Researcher: The target is a putative anti-sigma-factor antagonist from Alphaproteobacteria: MSITLSVQSAGNVATVVVRGALTSDTQTAFKQQVEPVLSNPSVSKIKLDFSGLQSIEAASSGMLMFLSATAKSKNKSLGVSNANQQVLAVMHKANLGKVLEIA

The starting nanobody, numbered sequentially along its chain, is: QVQLVESGGGLVQAGGSLRLSCVVSGSISSTYVVGWYRQAPGKQRELVAAISSAGITDYVDSVKGRFTISKDNAKKTVYLQMNSLKPEDTADYFCNLIAKGEIIFEVWGQGTQVTVSS

Here is the predicted structure of the unmutated complex.
């Protein structure tokens, strides 16, 4: 299992295209690749594009909440788009729509 | 360096209540998330409730209205108040912390068993 992030910036918006699977095995790589975007002072809106994300473990819900909390503490918005049915089901079951904009 | 210690589990009759505690030792950043997860025998570990450093809470639908997560910053403790317990709530309950040191890190507690008898 692997996870790869591609960051594309347009003005104050960073689109993070996520490919692979978010699991306990890939969580470190995901954290490392997201960290620069969260810390970039020019970025005020972060869009996680999950079109290439095949699956997410339920135990990774806390990581998504953490990213939301971190973005909010830095006055950035955080959203998710293009999640497949399995990923949406995990996020919905964990009620992540309350802390993330899910499109 | 950062450790989580859960307590408050035990045997309780259906309809009863328990309060779980998760004590955080060590120094953590101002931004964090603490979550309670549970794992029943033969099942995957699932989120139950979570609370952020800013006090934002989240619950899975199956416990909404029955469970309340809260924190006491002075005691560095996160609580899970579990009311109207059902046999289906029987599981090992684990506390989880995600925070930032030099990098983002994750810590799990050892777990506390909750058994709800009918």
């Amino acid at each position: 299992m692997s996870i790869t992030l591609s960051v594309q910036s347009a003005g104050n918006v960073a689109t993070v295209v996520v490919r692979g699977a978010l699991t306990s095995d890939t969580q470190t790589a995901f954290k490392q690749q997201v960290e620069p975007v969260l810390s970039n002072p020019s970025v005020s809106k972060i869009k996680l594009d999950f079109s290439g994300l095949q699956s997410i473990e339920a135990a990774s819900s806390g990581m998504l909440m953490f990213l939301s909390a971190t973005a909010k503490s830095k006055n950035k918005s955080l959203g998710v788009s293009n999640a497949n049915q399995q990923v949406l089901a995990v996020m919905h079951k964990a009620n992540l729509g309350k802390v993330l904009e899910i499109a | 360096q950062v450790q989580l210690v859960e307590s408050g589990g035990g045997l309780v009759q259906a309809g009863g209540s328990l309060r779980l505690s998760c004590v955080v030792s060590g120094s953590i950043s101002s931004t964090y998330v603490v979550g309670w997860y549970r794992q029943a025998p033969g099942k995957q570990r699932e989120l139950v409730a979570a609370i952020s450093s800013a006090g934002i809470t989240d619950y899975v639908d199956s416990v909404k209205g029955r469970f309340t997560i809260s924190k006491d910053n002075a005691k560095k403790t996160v609580y899970l108040q579990m009311n109207s317990l059902k046999p289906e709530d029987t599981a090992d309950y684990f506390c989880n912390l995600i925070a930032k040191g030099e990098i983002i890190f994750e810590v799990w507690g050892q777990g506390t068993q909750v058994t709800v008898s009918s």

Modeller: All structures and changes in binding here are computed predictions, unconfirmed by measurement.

Researcher: What does Ile56Leu do in the binder's CDR2?

Modeller: It is predicted to be neutral, so the starting design remains the incumbent. Isoleucine rests against target Lys72, whereas leucine meets target Val99, apparently an even trade.

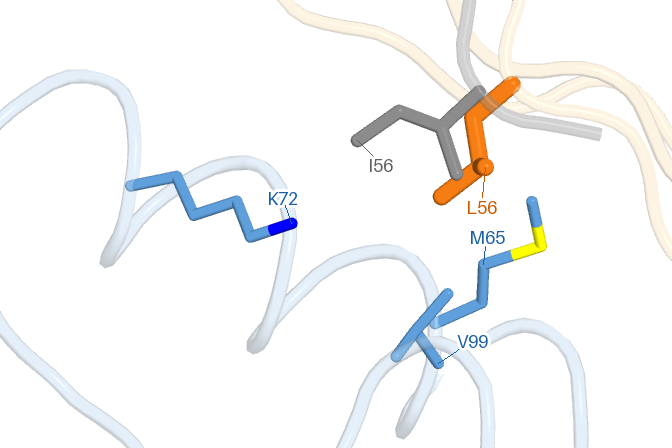
Ile56Leu near target Met65, Lys72 and Val99, with the old side chain gray, the new one orange and target residues blue. Throughout, dashed lines are the polar contacts of just the one model drawn; a bond that most other predictions lack is treated as absent in the text.

Researcher: And Ile98Lys, in CDR3?

Modeller: This variant is predicted to bind more weakly. Isoleucine covers target Gly62, Met63 and Phe66. The lysine cannot be placed reliably, but burying a charge on that nonpolar helical patch is probably costly.

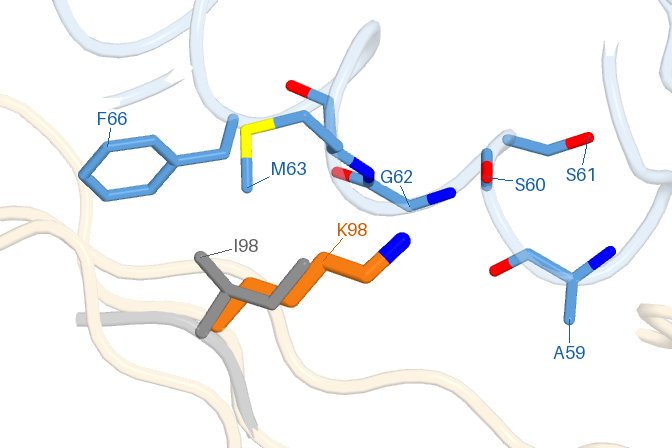
Ile98Lys overlaid on the incumbent's pose, with target Gly62, Met63 and Phe66.

Researcher: What about Ile104Ala in the same loop?

Modeller: The calculation disfavors it. Isoleucine lies against target Lys31 and Phe66. Alanine is presumably too short to fill that space, though its placement is uncertain.

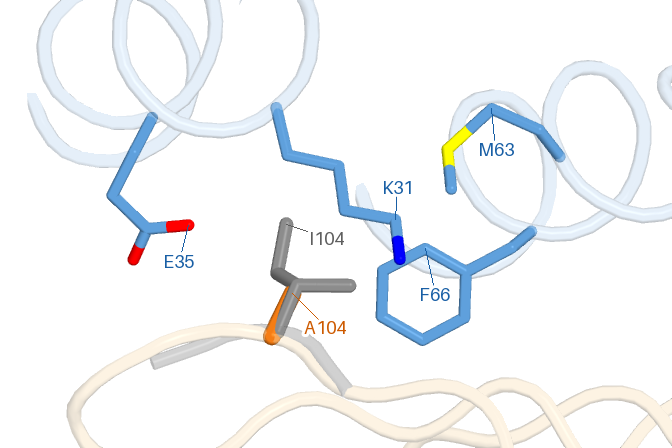
Ile104Ala on the incumbent's pose, beside target Lys31 and Phe66.

Researcher: How does Tyr32Val fare in CDR1?

Modeller: It is predicted to impair binding. Tyrosine only grazes target Phe66, and the variant has no dependable pose, so the contacts do not explain the loss.

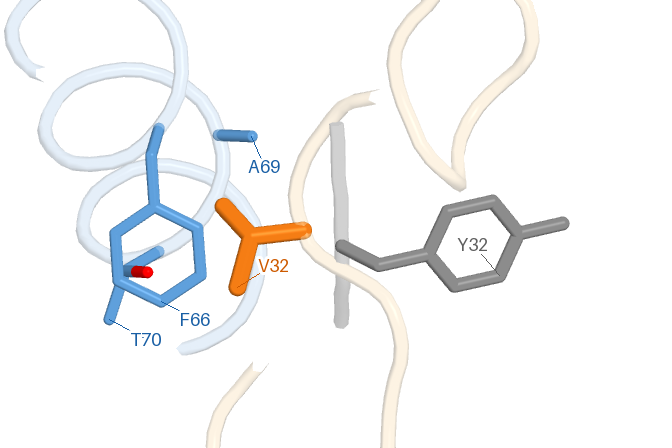
Tyr32Val on the incumbent's pose, near target Phe66, Ala69 and Thr70.

Researcher: What happens with Glu106Asn in CDR3?

Modeller: That swap is predicted to be deleterious. Glutamate hydrogen-bonds to target Gln27. The shorter, uncharged asparagine may be a poorer partner, but its geometry is unresolved.

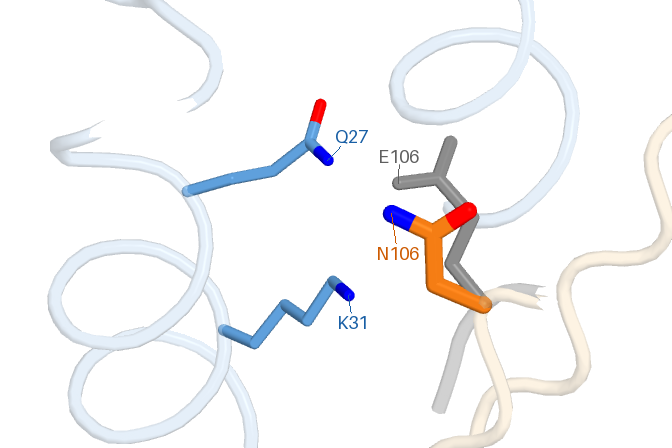
Glu106Asn on the incumbent's pose, with target Gln27 and Lys31.

Researcher: And Asp58Glu in CDR2?

Modeller: Predicted binding is about the same, so aspartate stays. Both residues touch target Met65, but the longer glutamate exchanges target Asn95 for Lys98 and Val99. Binder Glu106 also gains a salt bridge to target Lys31, so new contacts need not bring a net benefit.

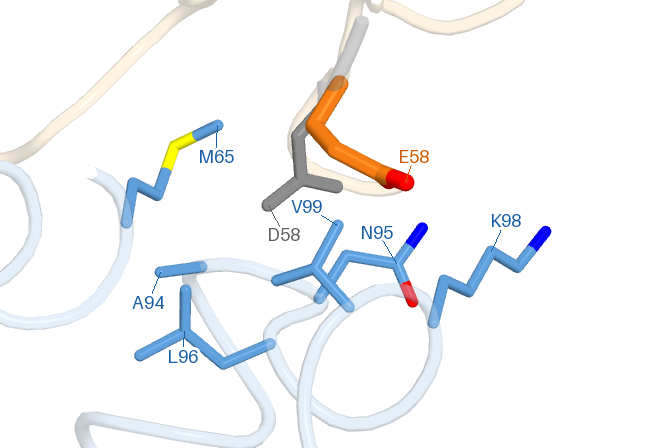
Asp58Glu among target Met65, Asn95, Lys98 and Val99.

Researcher: What of its neighbour, Tyr59Trp?

Modeller: It is predicted to be neutral and is not kept. Either residue hydrogen-bonds to target Asn95 through its backbone, which probably makes the choice of ring unimportant.

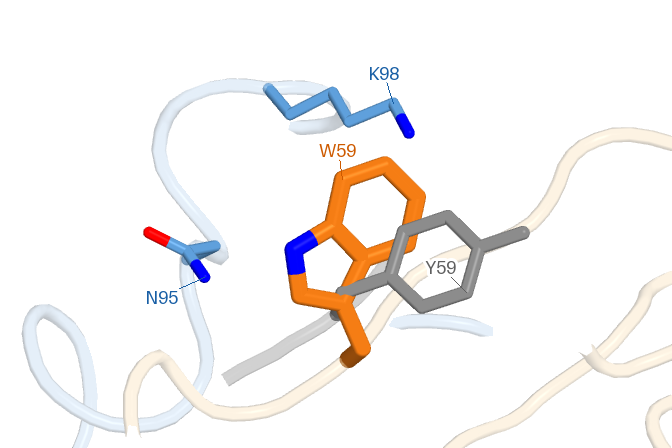
Tyr59Trp beside target Asn95 and Lys98.

Researcher: What does Asp58Gly do?

Modeller: The calculation shows no real preference, and the incumbent stands. Glycine gives up aspartate's packing against target Met65 and Asn95, only brushing the methionine. Since glutamate is also tolerated, this side chain seems to contribute little.

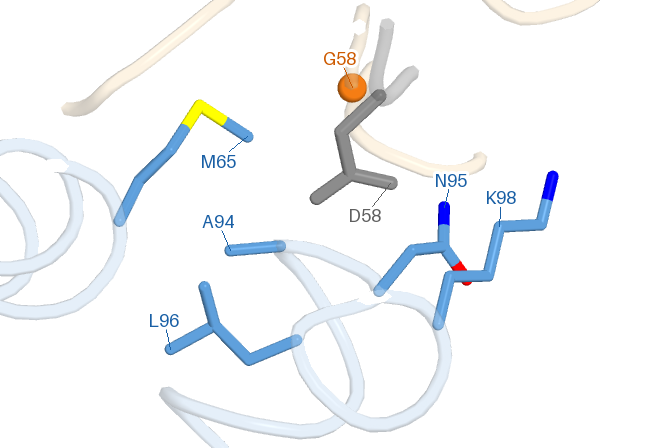
Asp58Gly near target Met65 and Asn95.

Researcher: And Ile56Ser?

Modeller: Weaker binding is predicted. Isoleucine leans on target Lys72, while serine's position is unclear. Given that leucine is tolerated, the site seems to need more hydrophobic bulk than a small polar residue offers.

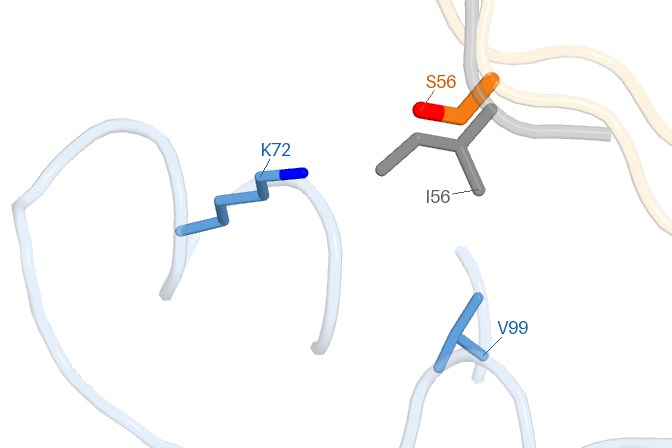
Ile56Ser with target Lys72 and Val99.

Researcher: How about Ile104Gln in CDR3?

Modeller: It is disfavored by the calculation. No reliable pose shows what replaces isoleucine's contacts with target Lys31 and Phe66. Glutamine has the length alanine lacks, so hydrophobic character probably matters as well as size.

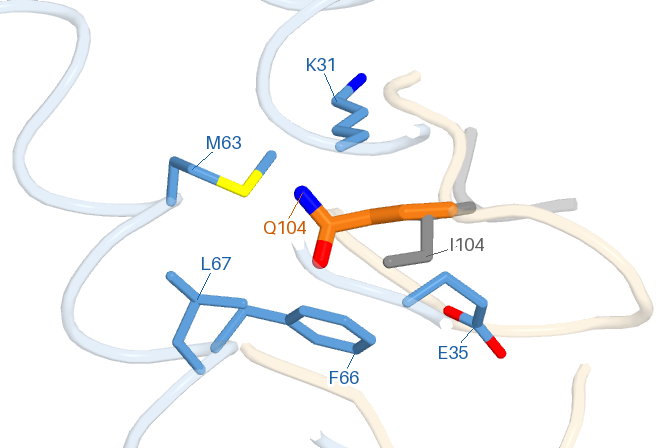
Ile104Gln on the incumbent's pose, near target Lys31, Met63 and Phe66.

Researcher: What does the adjacent swap, Ile103Phe, do?

Modeller: This variant is predicted to bind much more tightly and becomes the incumbent. Isoleucine has no consistent target contact, phenylalanine merely skims target Glu35, and binder Thr31 loses its packing against target Thr70. These contacts do not explain the gain, although the ring might help shape CDR3.

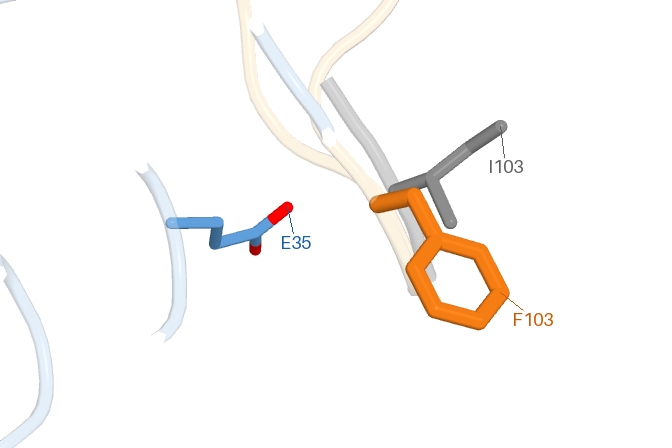
Ile103Phe beside target Glu35.

Researcher: On that background, what about Ser52Leu in CDR2?

Modeller: It is strongly favored by the calculation and is carried forward. Serine scarcely reaches target Met65, whereas leucine settles against both Met65 and Ala69, plausibly covering more of the nonpolar helix face. Binder Ile104 also gains a backbone hydrogen bond to target Lys31 and packing against target Met63, so some of the benefit may be indirect.

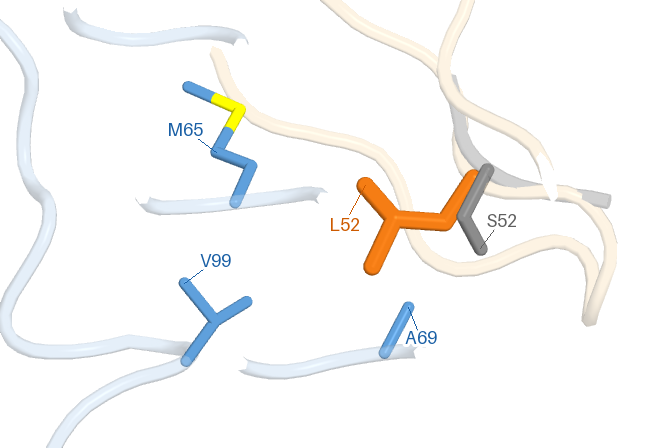
Ser52Leu with target Met65, Ala69 and Val99.

Researcher: How does Ile104Ala fare in this incumbent?

Modeller: It is predicted to impair binding severely. Isoleucine now packs against target Lys31, Glu35, Met63 and Phe66, with backbone hydrogen bonds to the first two. The variant has no trustworthy pose, but the penalty may be larger than before because there is more to lose.

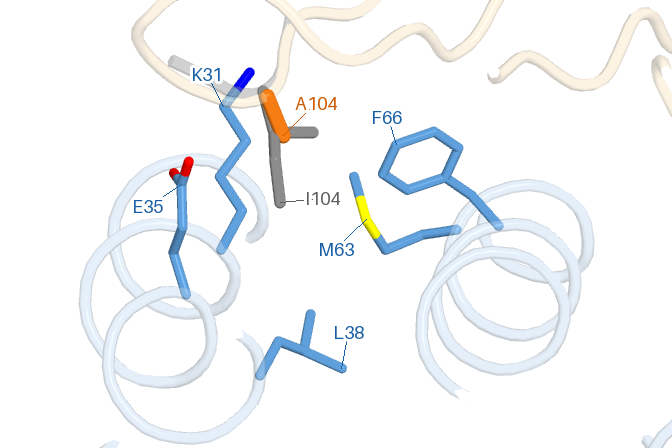
Ile104Ala on the incumbent's pose, among target Lys31, Glu35, Met63 and Phe66.

Researcher: And Ile104Phe?

Modeller: That variant is predicted to bind more weakly. Phenylalanine still touches target Lys31, Glu35 and Phe66, but exchanges Met63 for Leu38 and loses the backbone hydrogen bonds. A new bond from binder Tyr37 to the backbone of target Ala59 does not make up the difference. The ring may be too bulky to let the loop sit closely.

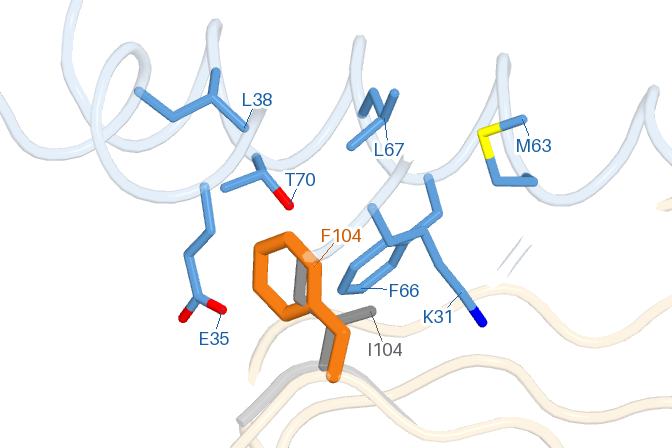
Ile104Phe among target Lys31, Glu35, Leu38, Met63 and Phe66.

Researcher: What happens with Ile98Val in CDR3?

Modeller: It is predicted to be beneficial and joins the incumbent. Valine keeps isoleucine's contacts with target Gly62, Met63 and Phe66, while binder Leu52 loses its packing against target Met65. The contacts offer no clear reason for the gain. Perhaps a smaller side chain fits more easily while, unlike lysine, staying nonpolar.

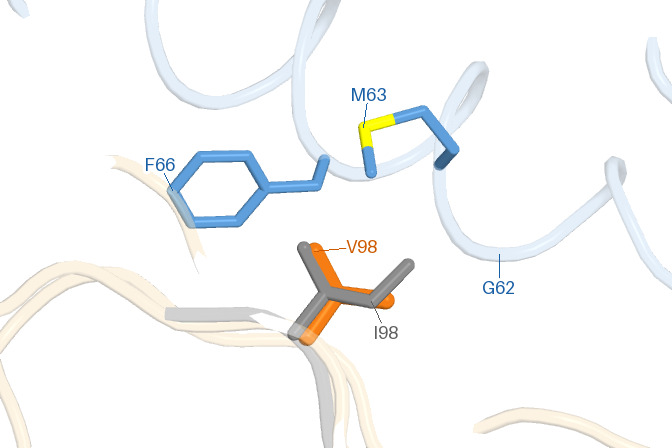
Ile98Val facing target Gly62, Met63 and Phe66.

Researcher: And Glu106Ser?

Modeller: Predicted binding is essentially unchanged, so glutamate stays. Serine loses the hydrogen bond to target Gln27 and only lightly meets that residue and target Lys31. The bond therefore seems dispensable here, and its loss alone may not explain asparagine's result in the earlier background.

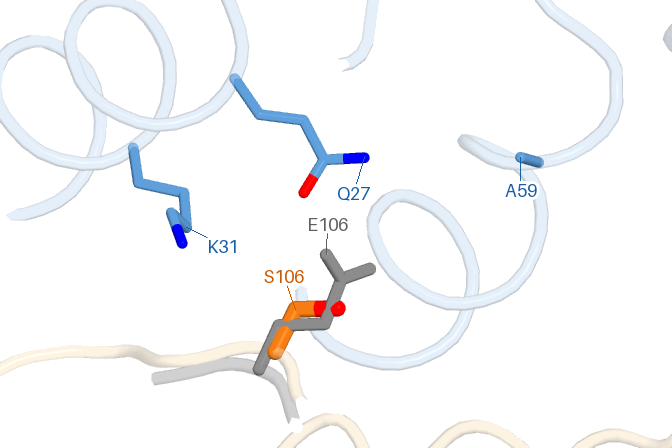
Glu106Ser near target Gln27, Lys31 and Ala59.

Researcher: What about Tyr32Glu in CDR1?

Modeller: The calculation strongly disfavors it. Tyrosine has only glancing contact with target Phe66, and glutamate cannot be placed with confidence. Since valine is also disfavored, the aromatic ring may support the binder's own loop structure.

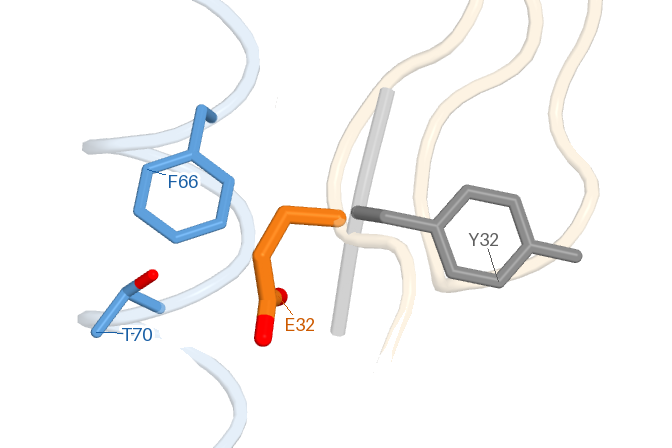
Tyr32Glu on the incumbent's pose, beside target Phe66 and Thr70.

Researcher: What does Phe103Val do in CDR3?

Modeller: It is predicted to be deleterious, so phenylalanine stays. Both residues just brush target Glu35, but with valine, binder Ile104 loses its backbone hydrogen bond to that glutamate. This suggests that the ring positions its neighbour better than the branched valine or isoleucine does.

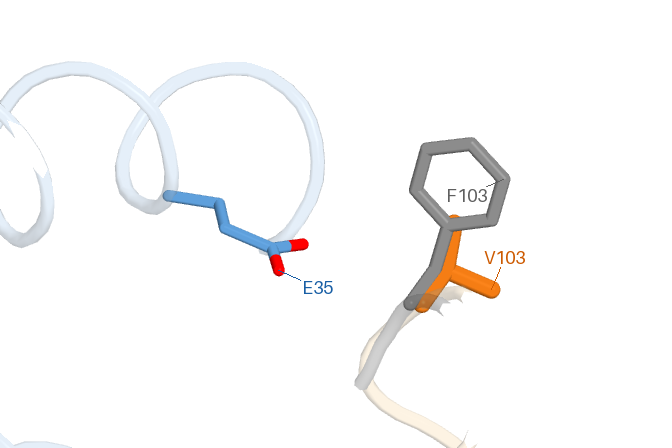
Phe103Val beside target Glu35.

Researcher: Which design comes out best overall?

Modeller: The one carrying Ser52Leu, Ile98Val and Ile103Phe, which is predicted to bind far more tightly than the start: QVQLVESGGGLVQAGGSLRLSCVVSGSISSTYVVGWYRQAPGKQRELVAAILSAGITDYVDSVKGRFTISKDNAKKTVYLQMNSLKPEDTADYFCNLVAKGEFIFEVWGQGTQVTVSS

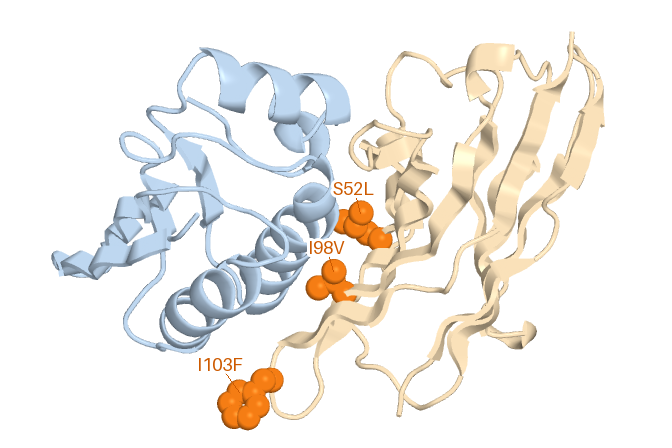
The final complex, with the target pale blue, the binder pale orange and side chains that differ from the start as orange spheres.

Researcher: What does this target want from a binder?

Modeller: The predictions favor closely fitted nonpolar side chains on the target helix bearing Gly62, Met63, Met65, Phe66 and Ala69. Binder Val98 and Ile104 are central, joined by Thr31, Val33 and Ala50, and the Ile104 backbone also bonds to target Lys31 and Glu35. Leucine is preferred over serine at binder position 52, though its direct packing does not persist in the final model. Aromatic residues are favored at 32 and 103, possibly for loop shape.

Around that core, binder Lys100 and Glu46 form modelled salt bridges with target Glu35 and Lys93, respectively. Framework Tyr37 and Trp108 cover target Ala59, and the CDR2 backbone bonds to target Asn95 and Lys98. No swap isolates the value of these contacts.

In the binder, position 56 tolerates leucine, 58 glutamate or glycine, 59 tryptophan and 106 serine. The calculations argue against lysine at 98, serine at 56, asparagine at 106, giving up the rings at 32 or 103, and small, polar or bulky aromatic replacements at 104.